Designing a minibinder against a putative ABC transporter ATP-binding protein

The target is a putative ABC transporter ATP-binding protein from Actinomycetes.

Target sequence: MDVEYAYGPGAVPVISGLSLHIPAGSHLAVVGPSGTGKSTLTALLSGLYRPDSGRLTLGGVPAADADRSWIHRAVAMIPQEAYVFTGTVRDNLRYLRAEATDAELLASSVAVGAQDLVERLGGLHAAVGLDGPELSSGERQLIALARAHVSAASIVLLDEACCHLDPAAEERAENAFAARGTTLIVVAHRISSALRAPRVLVLDGERTAAGTHDELLGESPLYRELVGYWTADRPDDPGRPAPLSAPGARTPEPGPPAR

Starting binder: MRIRREYQHLFMFLQHVYGNPEEQEKLKENFPYPLDEEDKEALDELFDLIRELEETNDPEELDEIVEEMNEIMEELLERARRRR

In silico complex, binder last:
Amino acid sequence: MDVEYAYGPGAVPVISGLSLHIPAGSHLAVVGPSGTGKSTLTALLSGLYRPDSGRLTLGGVPAADADRSWIHRAVAMIPQEAYVFTGTVRDNLRYLRAEATDAELLASSVAVGAQDLVERLGGLHAAVGLDGPELSSGERQLIALARAHVSAASIVLLDEACCHLDPAAEERAENAFAARGTTLIVVAHRISSALRAPRVLVLDGERTAAGTHDELLGESPLYRELVGYWTADRPDDPGRPAPLSAPGARTPEPGPPAR
Amino acid sequence: MRIRREYQHLFMFLQHVYGNPEEQEKLKENFPYPLDEEDKEALDELFDLIRELEETNDPEELDEIVEEMNEIMEELLERARRRR
Repeated sequence: MDVEYAYGPGAVPVISGLSLHIPAGSHLAVVGPSGTGKSTLTALLSGLYRPDSGRLTLGGVPAADADRSWIHRAVAMIPQEAYVFTGTVRDNLRYLRAEATDAELLASSVAVGAQDLVERLGGLHAAVGLDGPELSSGERQLIALARAHVSAASIVLLDEACCHLDPAAEERAENAFAARGTTLIVVAHRISSALRAPRVLVLDGERTAAGTHDELLGESPLYRELVGYWTADRPDDPGRPAPLSAPGARTPEPGPPAR
Repeated sequence: MRIRREYQHLFMFLQHVYGNPEEQEKLKENFPYPLDEEDKEALDELFDLIRELEETNDPEELDEIVEEMNEIMEELLERARRRR
């Protein structure tokens, strides 16, 4: 499958010539520097945009031929900044699937690691949002993850959805989606997400590489570079957020070819 | 044009409910921030724009709708957050 997408009139395409097949029930991590189209790819896969050229298929159906309402129900995207609606925990967890039983809500809470939070709040009927206690960013992420796990979505996109969770909690939440056979796509901003995924897609503008973590370490200079940044071996600016390129490296010649 | 990243979660919920007036009212009642009448009118406008978005295939019209939606969501969320 070839996909090309450009933002707005006159924009240079950030994804060009991409041919991508994601089997149903697979678990894929997407990595790459800023500006290589990770957010564009997640927007295309969620059905928020149509590709300018190329093709996208979901479950063997071209997205251009699919009912858009079907696409919106089939895909759940969980971003970094999670919404918690005023109401009960129950109202929040079943927001995307109103027929879910309380047993299903509690099972999904256990699966994503939200059960202690739900208990501390006072159970499914506890108030949250404007009338409830203030929730931390990680607590809001757990609510959003449980909501998505309850939903009928067959494709789940995680875009930094666990960034405020500790590593063990992140692992539990990502594994909960992988275990139930949904198609799981994680835009990875941490190495742990790439290590958990059986397949990793490296976005490098007009080039892509796909494989296991170990294969990409051997075959992709960009992937090796990204792994280096994520393991915190950046000695010259210890206080800054995760880098987009090798700012701490002197100009060792770029390993990846310009393409 | 695309929905800005910071509004994509809200947009997903609006798309979930835009065709059901009962669920539209529930979203207004349960909104994460306090809403005044201007904010509720803004949400109604967004539901109308989503209907137009789902019915058109003209790329120029799509871009105009998305730009308008981004502007409305920006103003709505700024007003609502100030009251929180």

All structures and changes in binding described here are computed predictions, not laboratory measurements.

The first trial makes the binder swaps p.Met12Phe, p.Gln15Phe and p.Lys26Arg. In the first helix, Met12 only grazes the target's Met77 and Gln15 hydrogen-bonds to the target's His72, while Lys26, in the second helix, has no regular partner. The variant is expected to be a stronger binder and becomes the incumbent, the design that subsequent swaps build on. Phe12 settles against the target's Val75, Met77 and Leu96, Phe15 meets its Leu48 and His72, and Arg26 stays unengaged. Better coverage of this hydrophobic surface is a plausible reason, though the swaps cannot be credited separately.

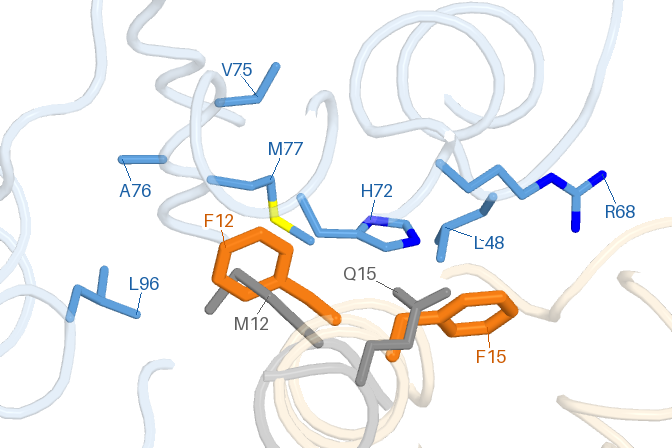
Close-up of p.Met12Phe and p.Gln15Phe with target Leu48, His72, Val75, Met77 and Leu96, showing old side chains in gray, new ones in orange and target residues in blue. Each close-up shows one of several predicted models, with close polar atoms joined by dashes; only those that persist from model to model count as bonds in the text.

The second trial combines p.Arg2Tyr, p.Phe13Trp and p.Val17Tyr. Arg2, in the N-terminal loop, lies against the target's Tyr7, Thr40 and Tyr49, Phe13 sits among its Phe85, Tyr95, Leu96 and Arg147, and Val17 is free. This is expected to be a weaker binder. Tyr17 gains a hydrogen bond to the backbone of target Tyr95, but Tyr2 merely brushes Thr40, and Trp13 touches only the target's Tyr83 and Phe85. The larger ring may not fit where phenylalanine does.

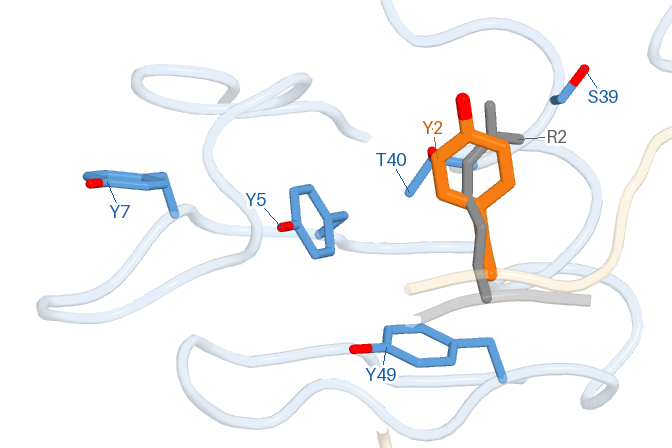
Close-up of p.Arg2Tyr with target Tyr5, Tyr7, Ser39, Thr40 and Tyr49.

Next come p.Met1Tyr, p.Ile3Phe and p.His9Phe. Met1 and Ile3 make backbone hydrogen bonds with target Tyr49, and Ile3 also touches target Leu48. His9 rests on the target's Pro79, Ala82 and Tyr83, hydrogen-bonding to the Tyr83 backbone. A weaker binder is expected. Tyr1 moves to target Arg50, Phe3 keeps Leu48 and Phe9 keeps Pro79 and Tyr83, but those hydrogen bonds disappear. Phenylalanine has no polar ring atom to stand in for histidine's, which may be part of the cost.

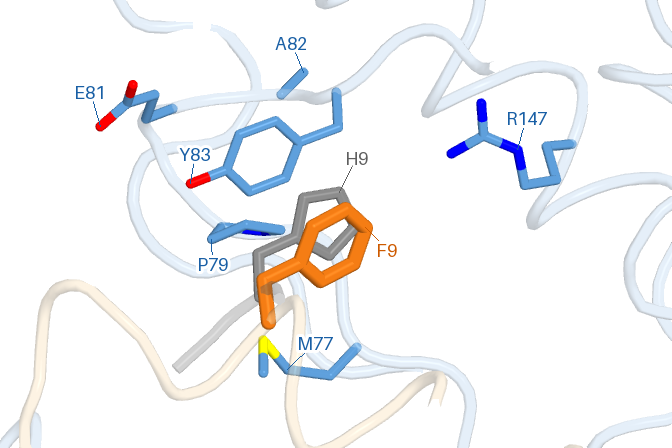
Close-up of p.His9Phe with target Pro79, Glu81, Ala82 and Tyr83.

The fourth trial introduces p.Val17Asp and, in the fourth helix, p.Leu62Gln. Neither old side chain touches the target consistently. The result is expected to be a stronger binder and takes over as the incumbent. Asp17 hydrogen-bonds to target Tyr95 and Gln62 to target Arg50, while the binder's Arg26 now reaches the Tyr95 backbone. The gain probably comes from giving idle hydrophobic positions polar groups with partners within reach.

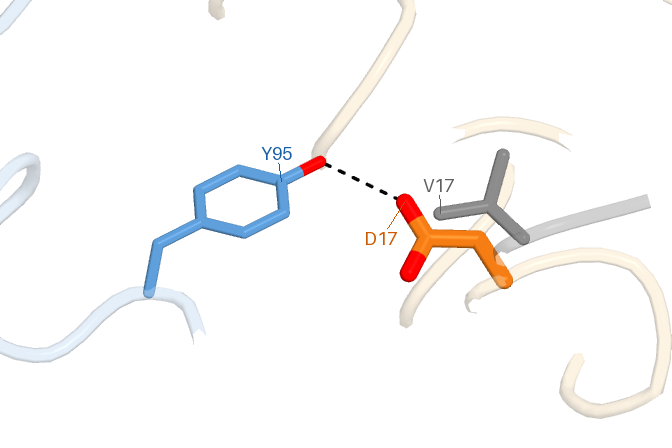
Close-up of p.Val17Asp with target Tyr95.

In the fifth trial, p.Arg2Phe, p.Asp17Asn and p.Gln62Leu replace residues that touch the target's Tyr49, Tyr95 and Arg50, respectively. The variant is expected to be a far weaker binder. Phe2 spreads over the target's Tyr7, Thr40, Ala43 and Tyr49, and Asn17 still bonds to Tyr95, but Leu62 leaves Arg50 and the binder's Arg26 loses its backbone bond. The extra packing apparently does not make up for these polar losses.

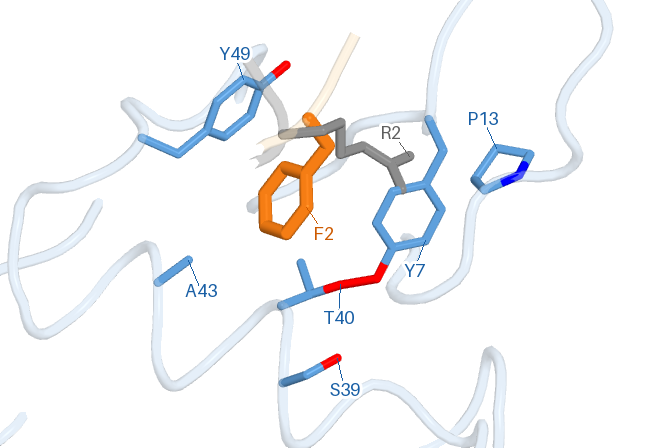
Close-up of p.Arg2Phe with target Tyr7, Thr40, Ala43 and Tyr49.

The sixth trial brings p.Ile3Met, p.His9Leu and p.Phe13Met. The old residues contact, in turn, the target's Leu48 and Tyr49, its loop from Pro79 to Tyr83, and its pocket around Phe85 and Leu96. Here the expectation is a much weaker binder. Met3 makes only glancing contact, Leu9 cannot bond to the Tyr83 backbone, and Met13 retains just Phe85. Hydrophobicity alone seems a poor substitute for the original shapes and hydrogen bonds.

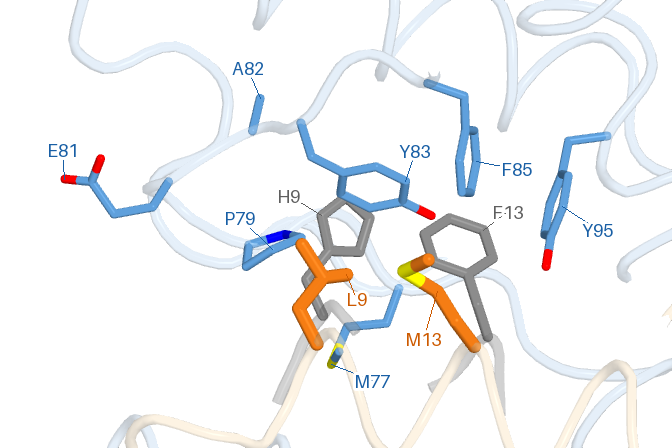
Close-up of p.His9Leu and p.Phe13Met with target Pro79, Ala82, Tyr83, Phe85 and Tyr95.

The seventh trial joins p.His9Leu with p.Phe12Gln and p.Pro59Ala. His9 holds the target's Tyr83 backbone, Phe12 covers its His72, Val75, Ala76, Met77 and Leu96, and Pro59 has no lasting contact. This combination is expected to be a weaker binder. Leu9 again lacks the hydrogen bond, Ala59 stays clear of the target, and Gln12 reaches only its Leu48 and Met77. A polar amide is probably a poor cover for this largely nonpolar patch.

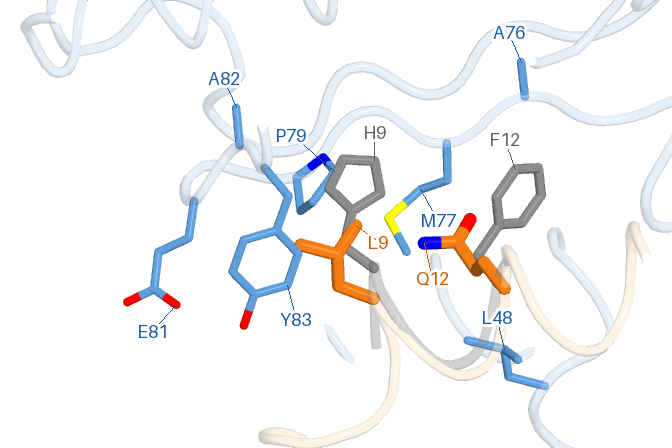
Close-up of p.His9Leu and p.Phe12Gln with target Leu48, Ala76, Met77, Pro79 and Tyr83.

The eighth trial pairs p.Leu10Ile with p.Glu23Tyr. Leu10 leans on target Tyr83, and Glu23 forms a salt bridge with target Arg73. The variant is expected to be an equally strong binder, more or less, and the incumbent stays. Ile10 preserves the Tyr83 contact, while Tyr23 skims target Ala98. Both the salt bridge and the binder's His16 bonds to Arg73 vanish, suggesting that this arginine is a dispensable partner.

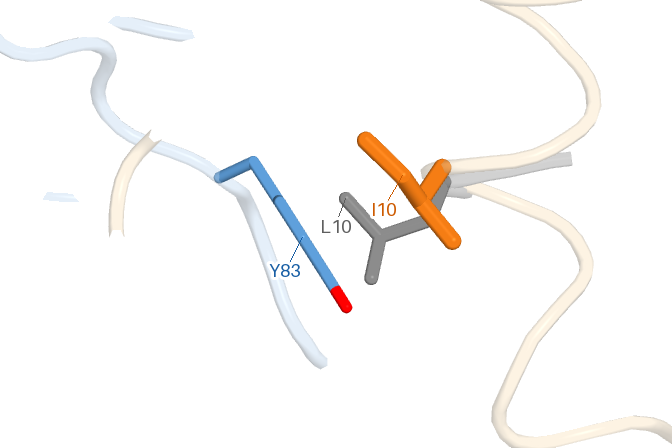
Close-up of p.Leu10Ile with target Tyr83.

The ninth trial tests p.His16Arg and p.Asp17Val. His16 contacts the target's Arg73 and Leu96, and Asp17 bonds to its Tyr95. The pair is expected to give a weaker binder. Arg16 keeps both neighbours and bonds to the backbone of target His72 and Leu96, but Val17 makes no contact, and the binder's Arg26 also lets go of Tyr95. Losing the hold on that tyrosine may outweigh the new bonds.

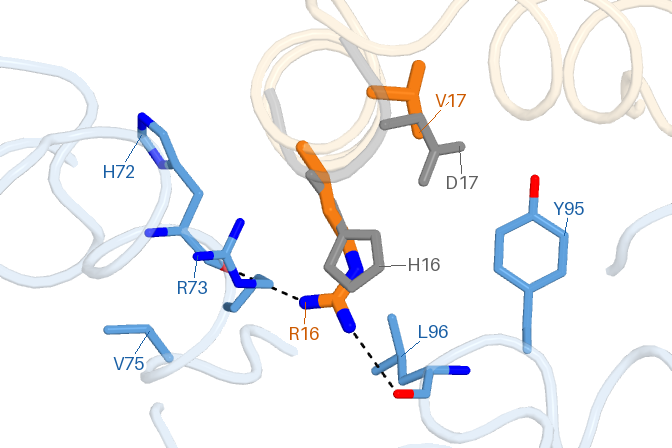
Close-up of p.His16Arg and p.Asp17Val with target His72, Arg73, Tyr95 and Leu96.

The tenth trial makes p.Phe15Asp and p.Arg26Leu. Phe15 lies against the target's Leu48, Arg68 and His72, and Arg26 bonds to its Tyr95 backbone. A far weaker binder is expected. The model cannot place this variant reliably, so its contacts cannot be read. A charge beside Leu48 could be costly, and leucine cannot supply arginine's hydrogen bond, but both explanations are conjecture.

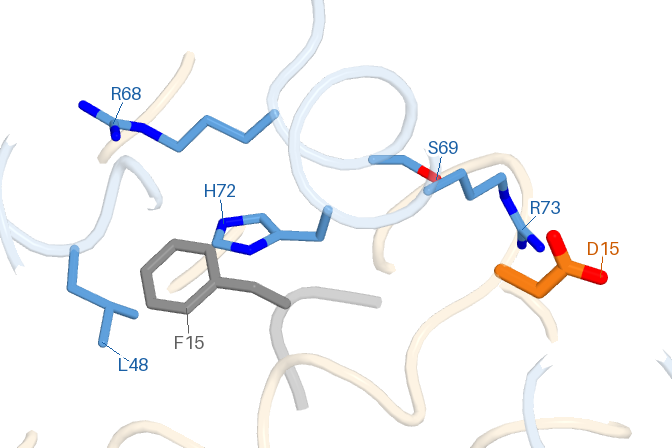
Close-up of p.Phe15Asp with target Leu48, Arg68 and His72, the variant laid onto the earlier design's pose.

Then come p.Asp17Gln and p.Asn30Asp. Asp17 bonds to target Tyr95, and Asn30 pairs backbone to backbone with target Thr86. This variant is expected to be a much weaker binder. Yet both interactions survive, and Asp30 adds contacts with the target's Phe85 and Tyr95. Elsewhere, the binder's Phe12 slips off target Leu96, but the contacts do not really explain so large a drop.

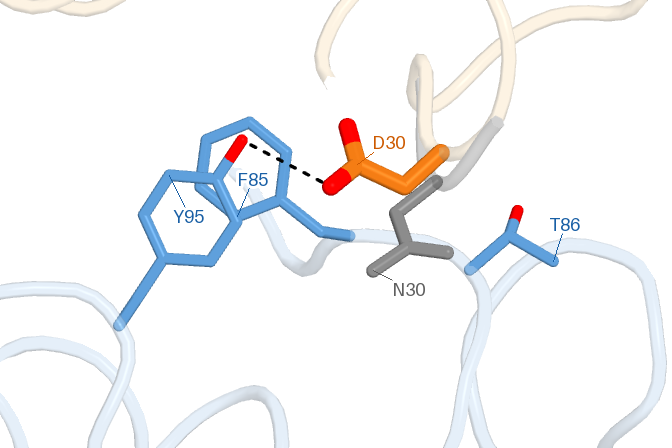
Close-up of p.Asn30Asp with target Phe85, Thr86 and Tyr95.

The twelfth trial applies p.Glu6Arg, p.His16Gln and p.Gln62Leu. Glu6 grazes target Tyr83, His16 sits against the target's Arg73 and Leu96, and Gln62 bonds to its Arg50. The expected result is a weaker binder. Arg6 and Gln16 touch the target only lightly, Leu62 disengages, and the binder's Asp17 loses its bond to target Tyr95. Loosening at several sites probably adds up.

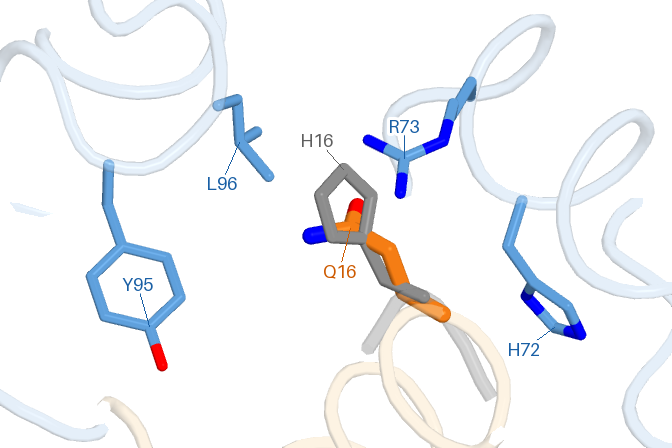
Close-up of p.His16Gln with target His72, Arg73, Tyr95 and Leu96.

The thirteenth trial consists of p.Glu23Leu, p.Arg26Lys and p.Asp63Glu. Glu23 pairs with target Arg73, Arg26 holds target Tyr95, and Asp63 has no regular partner. It is expected to be a weaker binder. None of the new residues engages the target. Since the Arg73 contacts went without apparent cost in the eighth trial, suspicion falls on Lys26, which keeps the charge but lacks arginine's reach and broad hydrogen-bonding group.

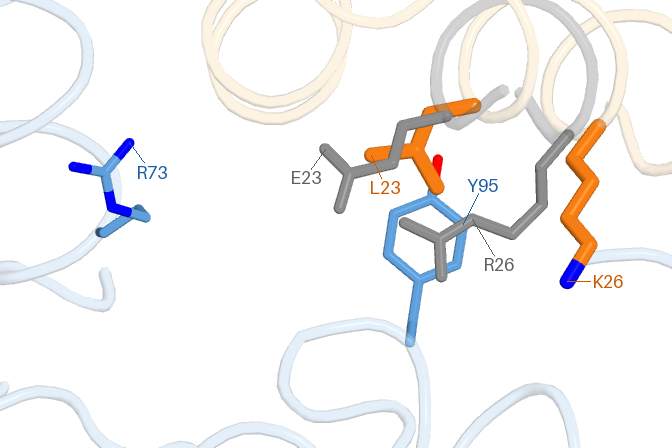
Close-up of p.Arg26Lys and p.Glu23Leu with target Arg73 and Tyr95.

The fourteenth trial changes the first helix with p.Gln8Arg, p.Phe15Gly and p.Tyr18Arg. Gln8 touches target Leu48, Phe15 the target's Leu48, Arg68 and His72, and Tyr18 its Ser69. The variant is expected to be a stronger binder and becomes the incumbent. Arg8 lies along the target's Ser39 and Pro79 and forms a salt bridge with its Asp159. Gly15 makes little contact, while Arg18 takes over Arg68 and His72, perhaps using the vacated space. The salt bridge is an attractive explanation, though not isolated, and the ring at position 15 appears unnecessary in this setting.

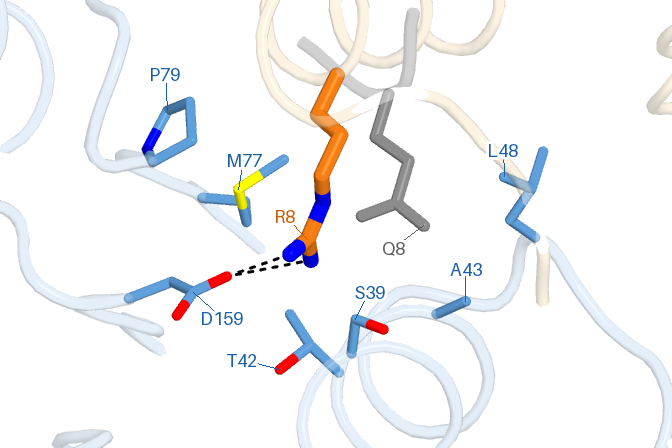
Close-up of p.Gln8Arg with target Ser39, Leu48, Pro79 and Asp159.

The fifteenth trial makes p.Met1Phe, p.Arg18Tyr and p.Pro32Tyr. Met1 contacts the target's Tyr5, Tyr7 and Tyr49, Arg18 its Arg68 and His72, and Pro32, in a loop, its Tyr83 and Phe85. This is expected to be a far weaker binder. The binder shifts position, none of the new rings finds a partner, and its Glu6, His9 and Leu10 all lose their hold on target Tyr83. Replacing the compact, rigid proline may upset the loop's fit, though the other swaps could contribute.

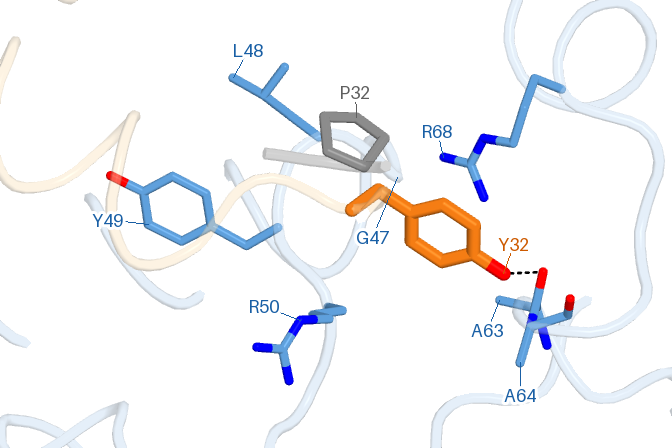
Close-up of p.Pro32Tyr with target Leu48, Tyr49, Arg50 and Arg68, the old binder laid onto the new pose.

The best design is therefore that of the fourteenth trial, carrying p.Gln8Arg, p.Met12Phe, p.Gln15Gly, p.Val17Asp, p.Tyr18Arg, p.Lys26Arg and p.Leu62Gln. It is expected to be a far stronger binder than the starting design, and its interface is predicted with confidence.

Final binder: MRIRREYRHLFFFLGHDRGNPEEQERLKENFPYPLDEEDKEALDELFDLIRELEETNDPEEQDEIVEEMNEIMEELLERARRRR

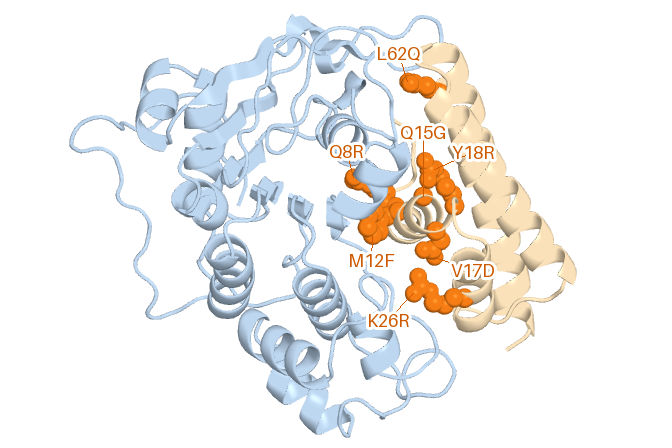
The whole final complex, with the target in pale blue, the binder in pale orange and side chains that differ from the start as orange spheres.

Although every trial changes several residues at once, the predictions favor a clear pattern, centred on the binder's first helix. They favor phenylalanine at position 12 over the target's Val75, Met77 and Leu96, phenylalanine at 13 beside its Phe85 and Tyr95, and histidine at 9 to bond to its Tyr83 backbone. Position 10 seems to accept either leucine or isoleucine, while His16 and Pro32 are best retained. Around this core, the predictions favor specific polar partners: Arg8 for the target's Asp159, Asp17 and Arg26 for its Tyr95, and Gln62 for its Arg50, with Arg18 lying against its Arg68 and His72 and room for glycine at 15. They disfavor designs that put aromatic rings at positions 1 to 3 or 32, resize Phe13, make position 12 polar, or replace His9, Asp17, Arg26 or Gln62, even where the substitute is as similar as asparagine for aspartate or lysine for arginine.